Side-chain changes at the interface of a minibinder with an Aeropyrum 5'-deoxynucleotidase

The starting design is a 69-residue minibinder that lays two helices and part of a sheet against its target, a 5'-deoxynucleotidase from Aeropyrum. All structures and binding effects here are computed estimates, which experiments would have to confirm.

Target sequence: MKSLGEVLEALSSLSRTGWMLRGVPHQLAETVAEHLFASAVIAGEIAWRARSSGLQASPEKAVAIALYHDMAESVIGDISKRAGLSRAKREAEARAFASLPLSEGVKNLFREFEEASSPEARIARVAELLATLWRSCVYVRLGFGVEDIGRGSLEEALALAREWGLEEHAQGVARLLGVEGCLEG

Starting design: MKLLEKINDNIEIYEGKDGYYYLRVKLKKGTYEIKIASKYAEEFFTEEGFKNLLKEYEEIGEYIVEQDK

Here is the predicted structure of the unmutated complex.
Amino acid sequence: MKSLGEVLEALSSLSRTGWMLRGVPHQLAETVAEHLFASAVIAGEIAWRARSSGLQASPEKAVAIALYHDMAESVIGDISKRAGLSRAKREAEARAFASLPLSEGVKNLFREFEEASSPEARIARVAELLATLWRSCVYVRLGFGVEDIGRGSLEEALALAREWGLEEHAQGVARLLGVEGCLEG
Amino acid sequence: MKLLEKINDNIEIYEGKDGYYYLRVKLKKGTYEIKIASKYAEEFFTEEGFKNLLKEYEEIGEYIVEQDK
């Protein structure tokens, strides 16, 4: 059993494995907490743009969904999406999230994220991919060869955004992230 | 701290006092300890899934050793 304080400490010290597996040094590797922060900021910006264009979505809720979406990693760690691991991660993540010392409202937001069942959850799903795109660009500018991760994340984000009617807003926020040029290598 | 697995002379997996498993990487310039997951993570994974989690961290450790050369 973990306290909320222990959850926060773990998220702040767990590094994203996808970067380390590509040679990013541990000291530079994005933590889960940093990924959640970037995801939440980006989700808010997409949601405000979508709302201004008439989409019924709560920016506050989109931010919250994005902020909480990976908190089960405080227990199970971060597993890359490499071959064959995605199903094991999803099953472990759902059980672990249910065990967290968090309000039921937070656990409902996690379920929305997993199911992509609300406009806000769909925004959060696009946002976390754009967060990965942005982080890849940070690393590309530092000389790490992760352009393919950034391109893949952008392609997936735009595919989901097209499916969910968010493409204009996702593209606008991608331009705000200042990632132009870094993926052309 | 309890040794869980010794991968080689440079790379070990330990259970820390905080109840987390850590990758320990011993280099000439110093030792890195990288948090993997809570020891309770095993309850949520299949046996194969948990072994794959540990295997990814062993690969990270090998990368760190190679970068030190």

The binder's fourth strand runs past target His26 and Ile76, its Ser38 forming a backbone hydrogen bond with target Val75. Binder Phe44 and Phe45 sit between target Ile76 and Ala92, while the second helix crosses target Thr17, Met20 and Leu21 and the loop around Ser80. Each design below is made from the reference, the best design so far, and compared with it. Mutated residues belong to the binder, and the partners they touch to the target.

The first design carries p.Glu56Tyr and p.Tyr63Ala in the second helix, where Glu56 hydrogen-bonds to Ser80 and Tyr63 rests on Leu21 and Gly23. Predicted affinity increases, and this becomes the reference. Tyr56 hydrogen-bonds to Thr17 and the Ser80 backbone amid Leu21, Ile79, Arg82 and Leu85, while Ala63 retains Leu21. The new ring plausibly helps by bridging the target's helix and loop, although neither mutation is tested alone.

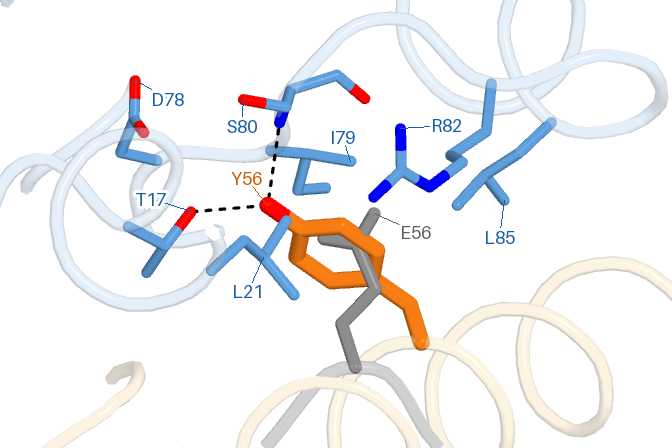
The p.Glu56Tyr site, with the old side chain gray, the new one orange, and target residues including Thr17, Ile79 and Ser80 blue. In every panel, a dashed line is a polar contact in that particular model; the text follows the consensus of the predictions, so the two can differ.

The next combines p.Ala41Arg, p.Leu53Phe, p.Glu59Ile and p.Gln67Met. Ala41 grazes Val75 and Ile76, Leu53 meets Ile79, Glu59 pairs with Arg82, and Gln67 touches Gly23. By the model, this design is far less likely to bind. It cannot be placed reliably, so contacts offer no explanation.

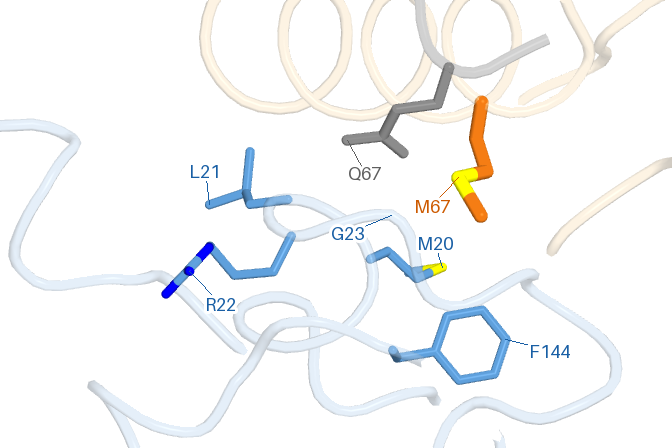
The p.Gln67Met site with target Met20, Arg22 and Gly23.

Mutations p.Ile36Lys, p.Ala37Gln, p.Tyr40Ala and p.Ile60Asn alter two strand residues near Ile76, a ring against Met1, and an isoleucine on Thr17, Met20 and Leu21. Predicted affinity decreases sharply, leaving the binding mode uncertain. Polar groups may be costly to bury against these largely nonpolar surfaces.

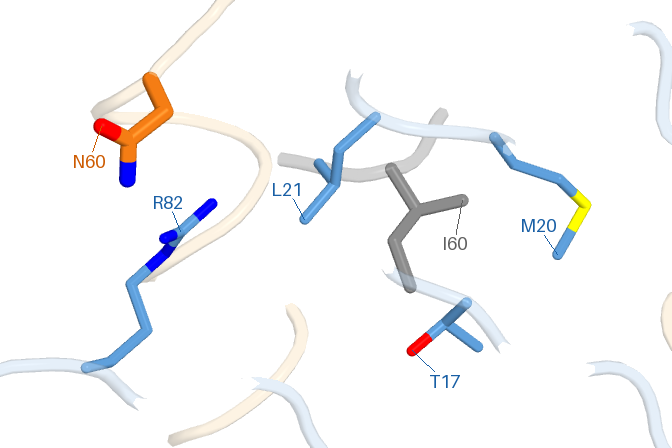
Mutation p.Ile60Asn, superimposed on the reference pose, near target Thr17, Met20 and Leu21.

Another design introduces p.Tyr40Gln beside Met1, with p.Tyr56Met, p.Ile60Thr and p.Ala63Ser at positions that all touch Leu21. The set is predicted to be strongly deleterious. Met56 keeps only Ile79 and the others scarcely reach the target, suggesting that the second helix loses much of its grip.

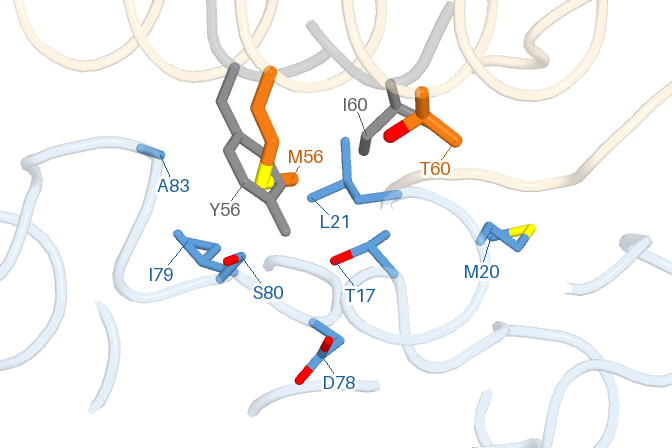
Mutations p.Tyr56Met and p.Ile60Thr with target Thr17, Leu21 and Ile79.

Alone, p.Glu59Met replaces the glutamate that forms a salt bridge with Arg82. Predicted affinity is essentially unchanged, and the reference stands. Met59 leans on Leu21, perhaps trading the charge pair for packing of similar value.

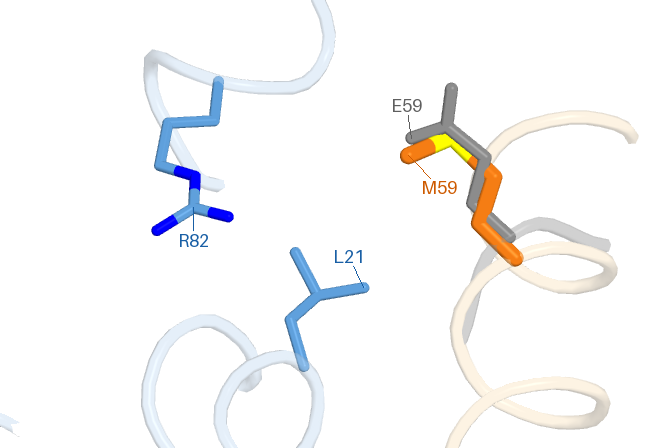
The p.Glu59Met site with target Leu21 and Arg82.

Earlier in that helix, p.Asn52Glu changes a residue that skims Gly84 and Leu85. It is predicted to be beneficial and is carried forward. Glu52 settles against Leu85, probably because its extra methylene extends its reach.

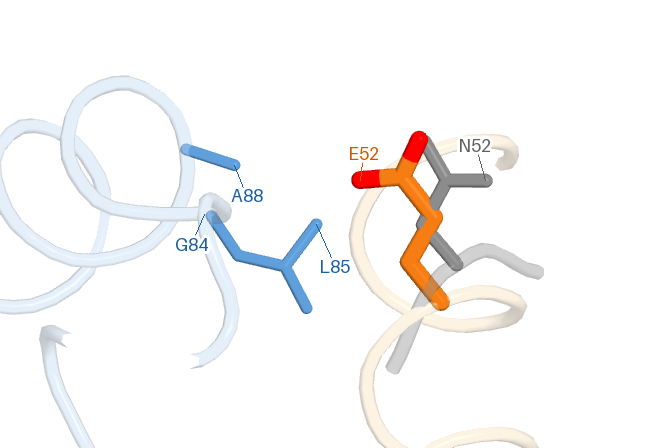
The p.Asn52Glu site with target Gly84, Leu85 and Ala88.

Next come p.Tyr32Asp, p.Glu43Asp, p.Leu53Trp and p.Ile60Val. Tyr32 hydrogen-bonds to Gln27 and the Glu43 backbone to Arg95; Leu53 brushes Ile76, and Ile60 covers Thr17, Met20 and Leu21. The model finds this design more likely to bind, making it the reference. Asp32 hydrogen-bonds to His26 and Trp53 to the Ile76 backbone, Val60 preserves the packing, and Asp43 has no lasting partner. The new bonds may outweigh those lost, but individual contributions are unresolved.

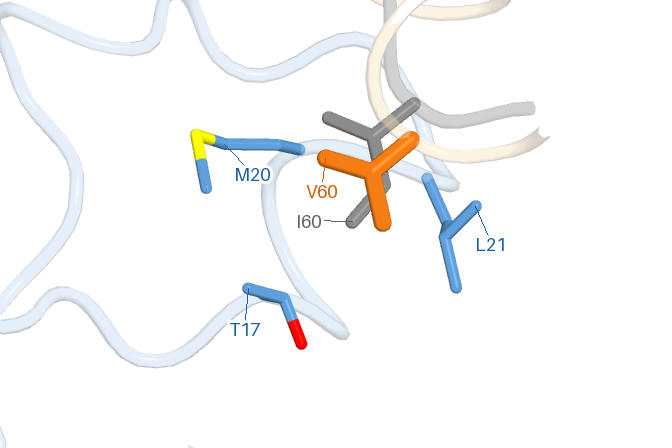
The p.Ile60Val site with target Thr17, Met20 and Leu21.

The pair p.Tyr20Phe and p.Ile64Met changes a strand residue on Ala10 and a helix residue on Met20 and His26. It is predicted to be neutral and is not kept. Phe20 adds Met1 while Met64 loses His26, apparently minor changes.

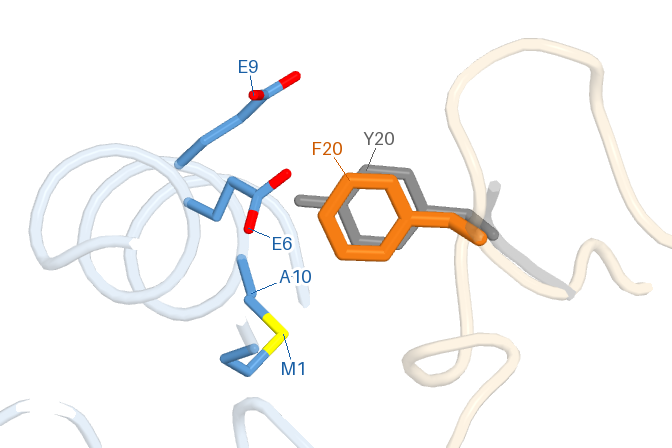
The p.Tyr20Phe site with target Met1 and Ala10.

A further design joins p.Ile36Val and p.Ala37Ser, near Leu14 and Ile76 respectively, to p.Val60Glu and p.Ile64Met, both at contacts with Met20. A large decrease in predicted affinity follows. The strand contacts persist, but Glu60 loses Met20 and Met64 disengages. Since Met64 is tolerated in the preceding design, a carboxylate beside nonpolar Leu21 is the likelier cause.

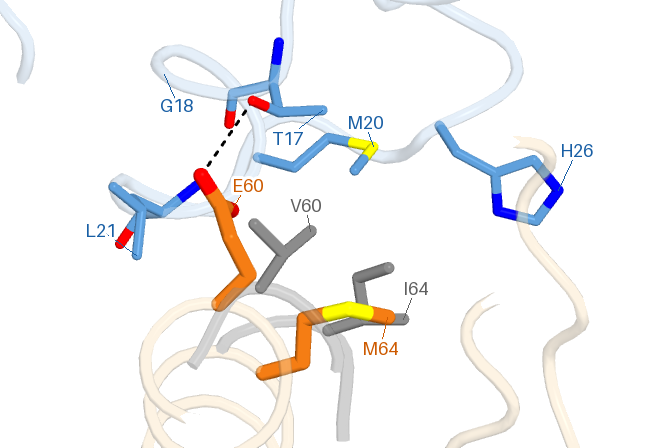
Mutations p.Val60Glu and p.Ile64Met with target Met20, Leu21 and His26.

With p.Tyr20Ile, p.Ala37Ile, p.Ala41Leu and p.Glu52Asp, the changes fall on the Ala10 contact, both alanines against Ile76, and a glutamate now just reaching Leu85. Binding is much less likely, by the model. Ile20 loses its partner and Ile37 only grazes the target, although Leu41 retains Ile76 and Asp52 meets Leu85. Added bulk around Ile76 may prevent close seating.

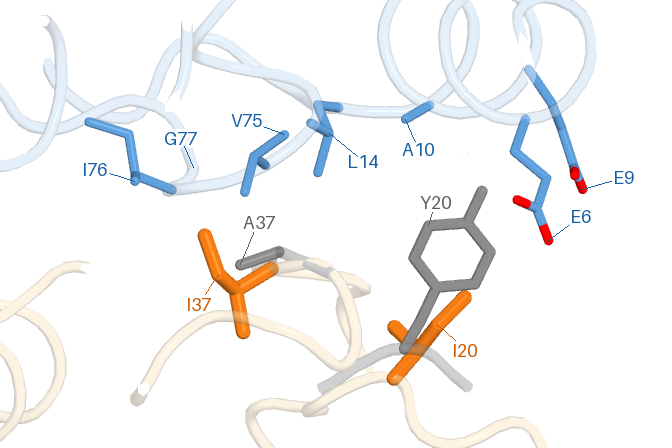
Mutations p.Ala37Ile and p.Tyr20Ile with target Ala10, Val75 and Ile76.

Mutations p.Phe45Ala, p.Glu52Gly, p.Glu59Ala and p.Val60Ala shorten side chains facing Ile76, Leu85, Arg82 and Met20, respectively. Together they are predicted to be highly deleterious. No dependable arrangement emerges, possibly because too much nonpolar surface is removed.

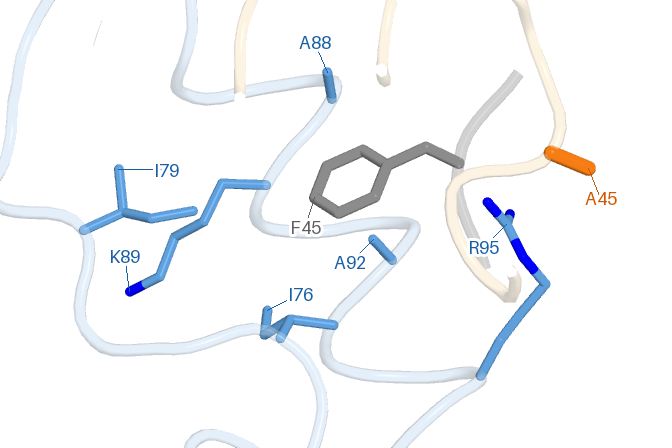
Mutation p.Phe45Ala, superimposed on the reference pose, near target Ile76, Ala88 and Ala92.

In the design bearing p.Gly30Lys and p.Gln67Asn, the original glycine has no regular partner and the glutamine touches Gly23 and Pro25. Predicted affinity holds about level, so the reference remains. Lys30 hydrogen-bonds to Gln27, perhaps offsetting the loss of Pro25 by Asn67 and of His26 by binder Asp32 and Ile64.

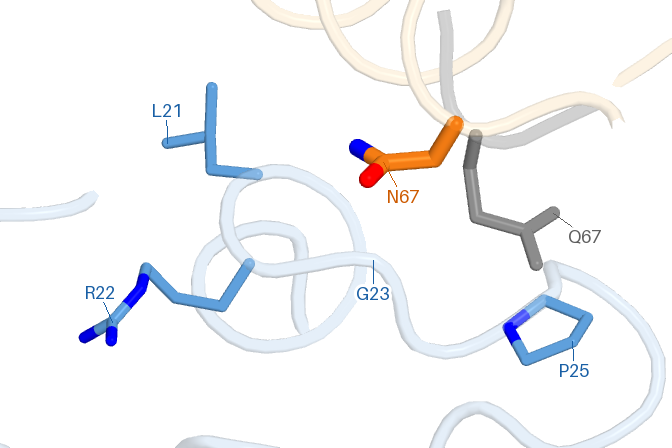
The p.Gln67Asn site with target Gly23 and Pro25.

Another set comprises p.Ile36Lys, p.Ala37Pro, p.Tyr40Asp and p.Phe45Trp. Ile36 and Tyr40 make glancing contacts, Ala37 meets Ile76, and Phe45 lies on Ile76, Ala88 and Ala92. Predicted affinity decreases steeply. Trp45 exchanges Ile76 for Ile79 and Lys89, while binder Tyr56 loses Arg82 and Leu85. The larger ring, or proline in the strand, may shift the binder.

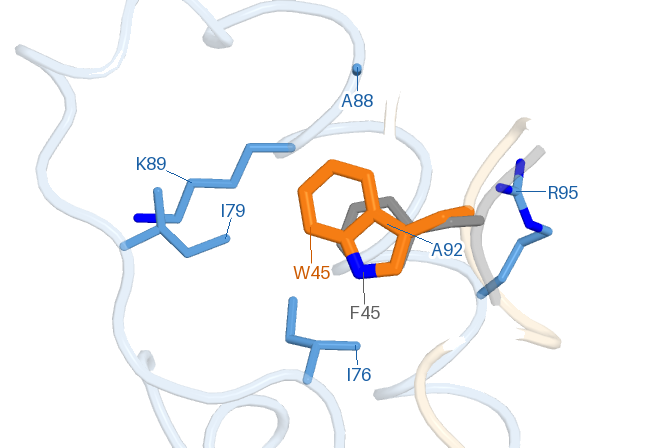
The p.Phe45Trp site with target Ile76, Ile79, Lys89 and Ala92.

In the first helix, p.Phe44Ile replaces a ring nestled among Val75, Ala92, Arg95, Ala96 and Ser99. The mutation is predicted to be deleterious. Ile44 gains Ile76 but gives up Val75 and Ser99, suggesting that a shorter, branched chain cannot span this pocket.

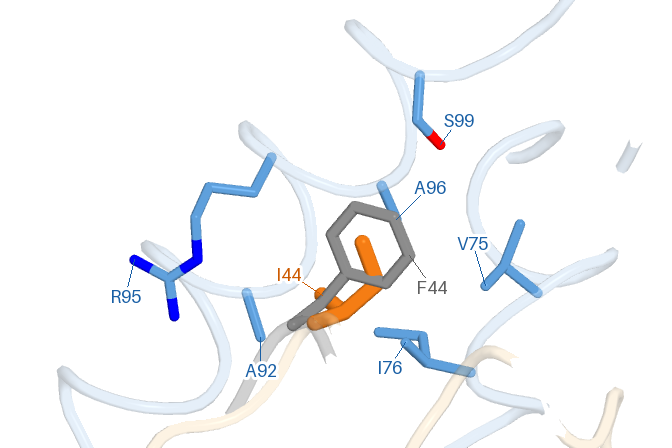
The p.Phe44Ile site with target Val75, Arg95 and Ser99.

On its own, p.Tyr20Phe removes the hydroxyl from the ring on Ala10. The model rates binding about equally likely, and tyrosine stays. Phe20 keeps Ala10 and again adds Met1, so the hydroxyl appears dispensable.

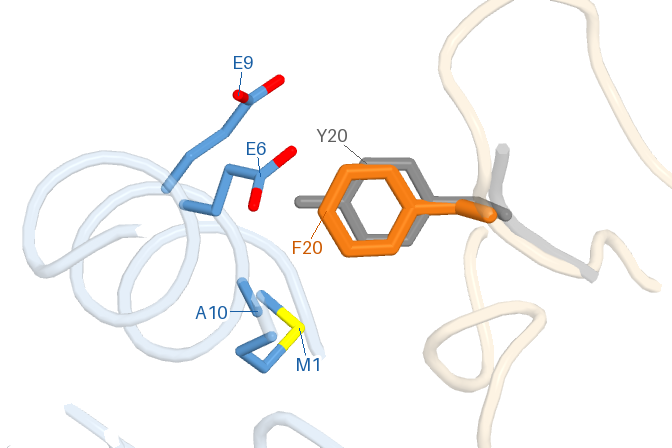
The p.Tyr20Phe site with target Met1, Glu6, Glu9 and Ala10.

The pairing of p.Ala41Lys with p.Tyr56Met alters an Ile76 contact and the ring bonded to Thr17 and Ser80. This design is far less likely to bind, by the model. Lys41 still meets Ile76, but Met56 loses the hydrogen bonds along with Leu21 and Arg82, and binder Ala37 and Trp53 release Ile76. Both the missing phenol and crowding by lysine could contribute.

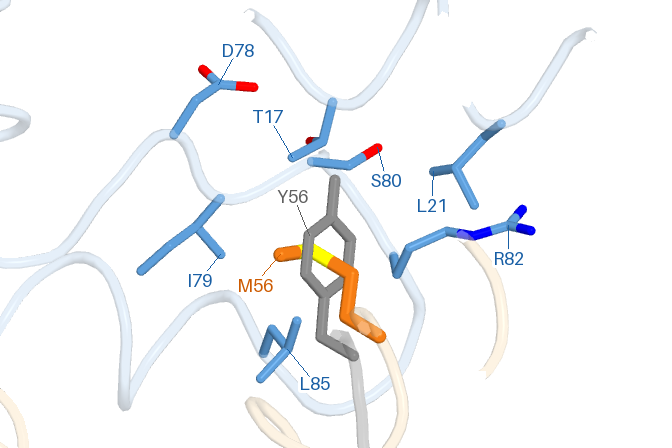
The p.Tyr56Met site with target Thr17, Ile79, Ser80 and Leu85.

Mutations p.Tyr20Lys, p.Ile34Gly, p.Ala41Phe and p.Ala63Ile replace residues touching Ala10, His26, Ile76 and Leu21, respectively. The predicted effect is severely deleterious. Without a credible placement the cause is unclear, although crowding at position 41 would fit the earlier designs.

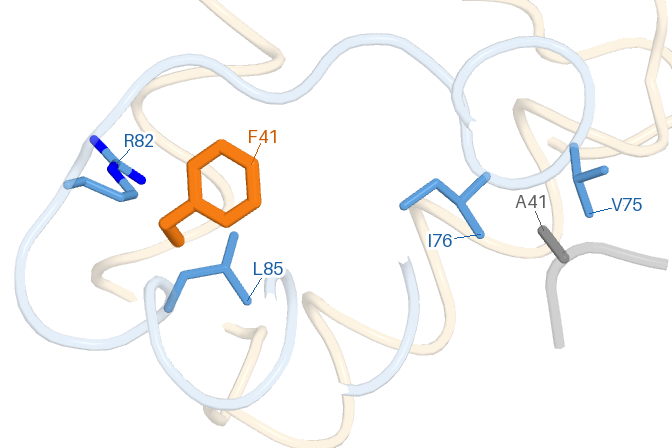
Mutation p.Ala41Phe, superimposed on the reference pose, with target Val75 and Ile76.

The best design overall carries p.Tyr32Asp, p.Glu43Asp, p.Asn52Glu, p.Leu53Trp, p.Glu56Tyr, p.Ile60Val and p.Tyr63Ala. By the model it is far more likely to bind than the starting design, and its interface is predicted with confidence.

Final design: MKLLEKINDNIEIYEGKDGYYYLRVKLKKGTDEIKIASKYAEDFFTEEGFKEWLKYYEEVGEAIVEQDK

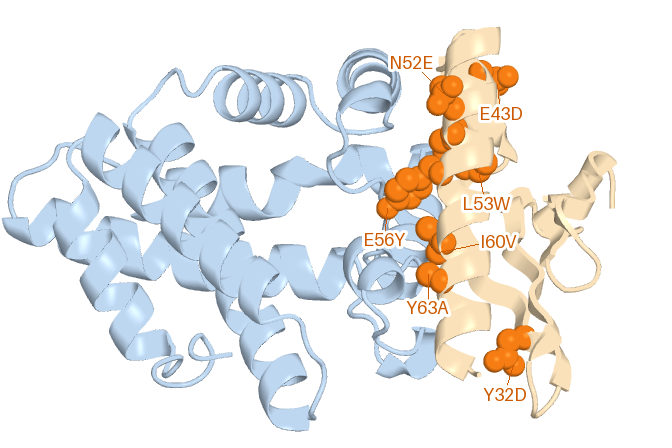
The final complex, with the target pale blue, the binder pale orange, and side chains that differ from the start as orange spheres.

Against this target, the predictions favor aromatic anchors on the binder: Phe44 between target Val75 and Ser99, Phe45 on Ile76 and Ala92, and Tyr56 hydrogen-bonded to Thr17 and Ser80. Of these, only Phe44 is tested in isolation. They also favor valine or isoleucine at binder position 60 over target Met20 and Leu21, and glutamate over asparagine at 52. Hydrogen bonds from binder Asp32, Ser38 and Trp53 accompany this packing, while position 20 accepts phenylalanine and 59 methionine. The changes to avoid, judged from combined mutations, are enlarging binder Ala37 or Ala41 beside target Ile76, making position 60 polar, and replacing Phe45 or Tyr56.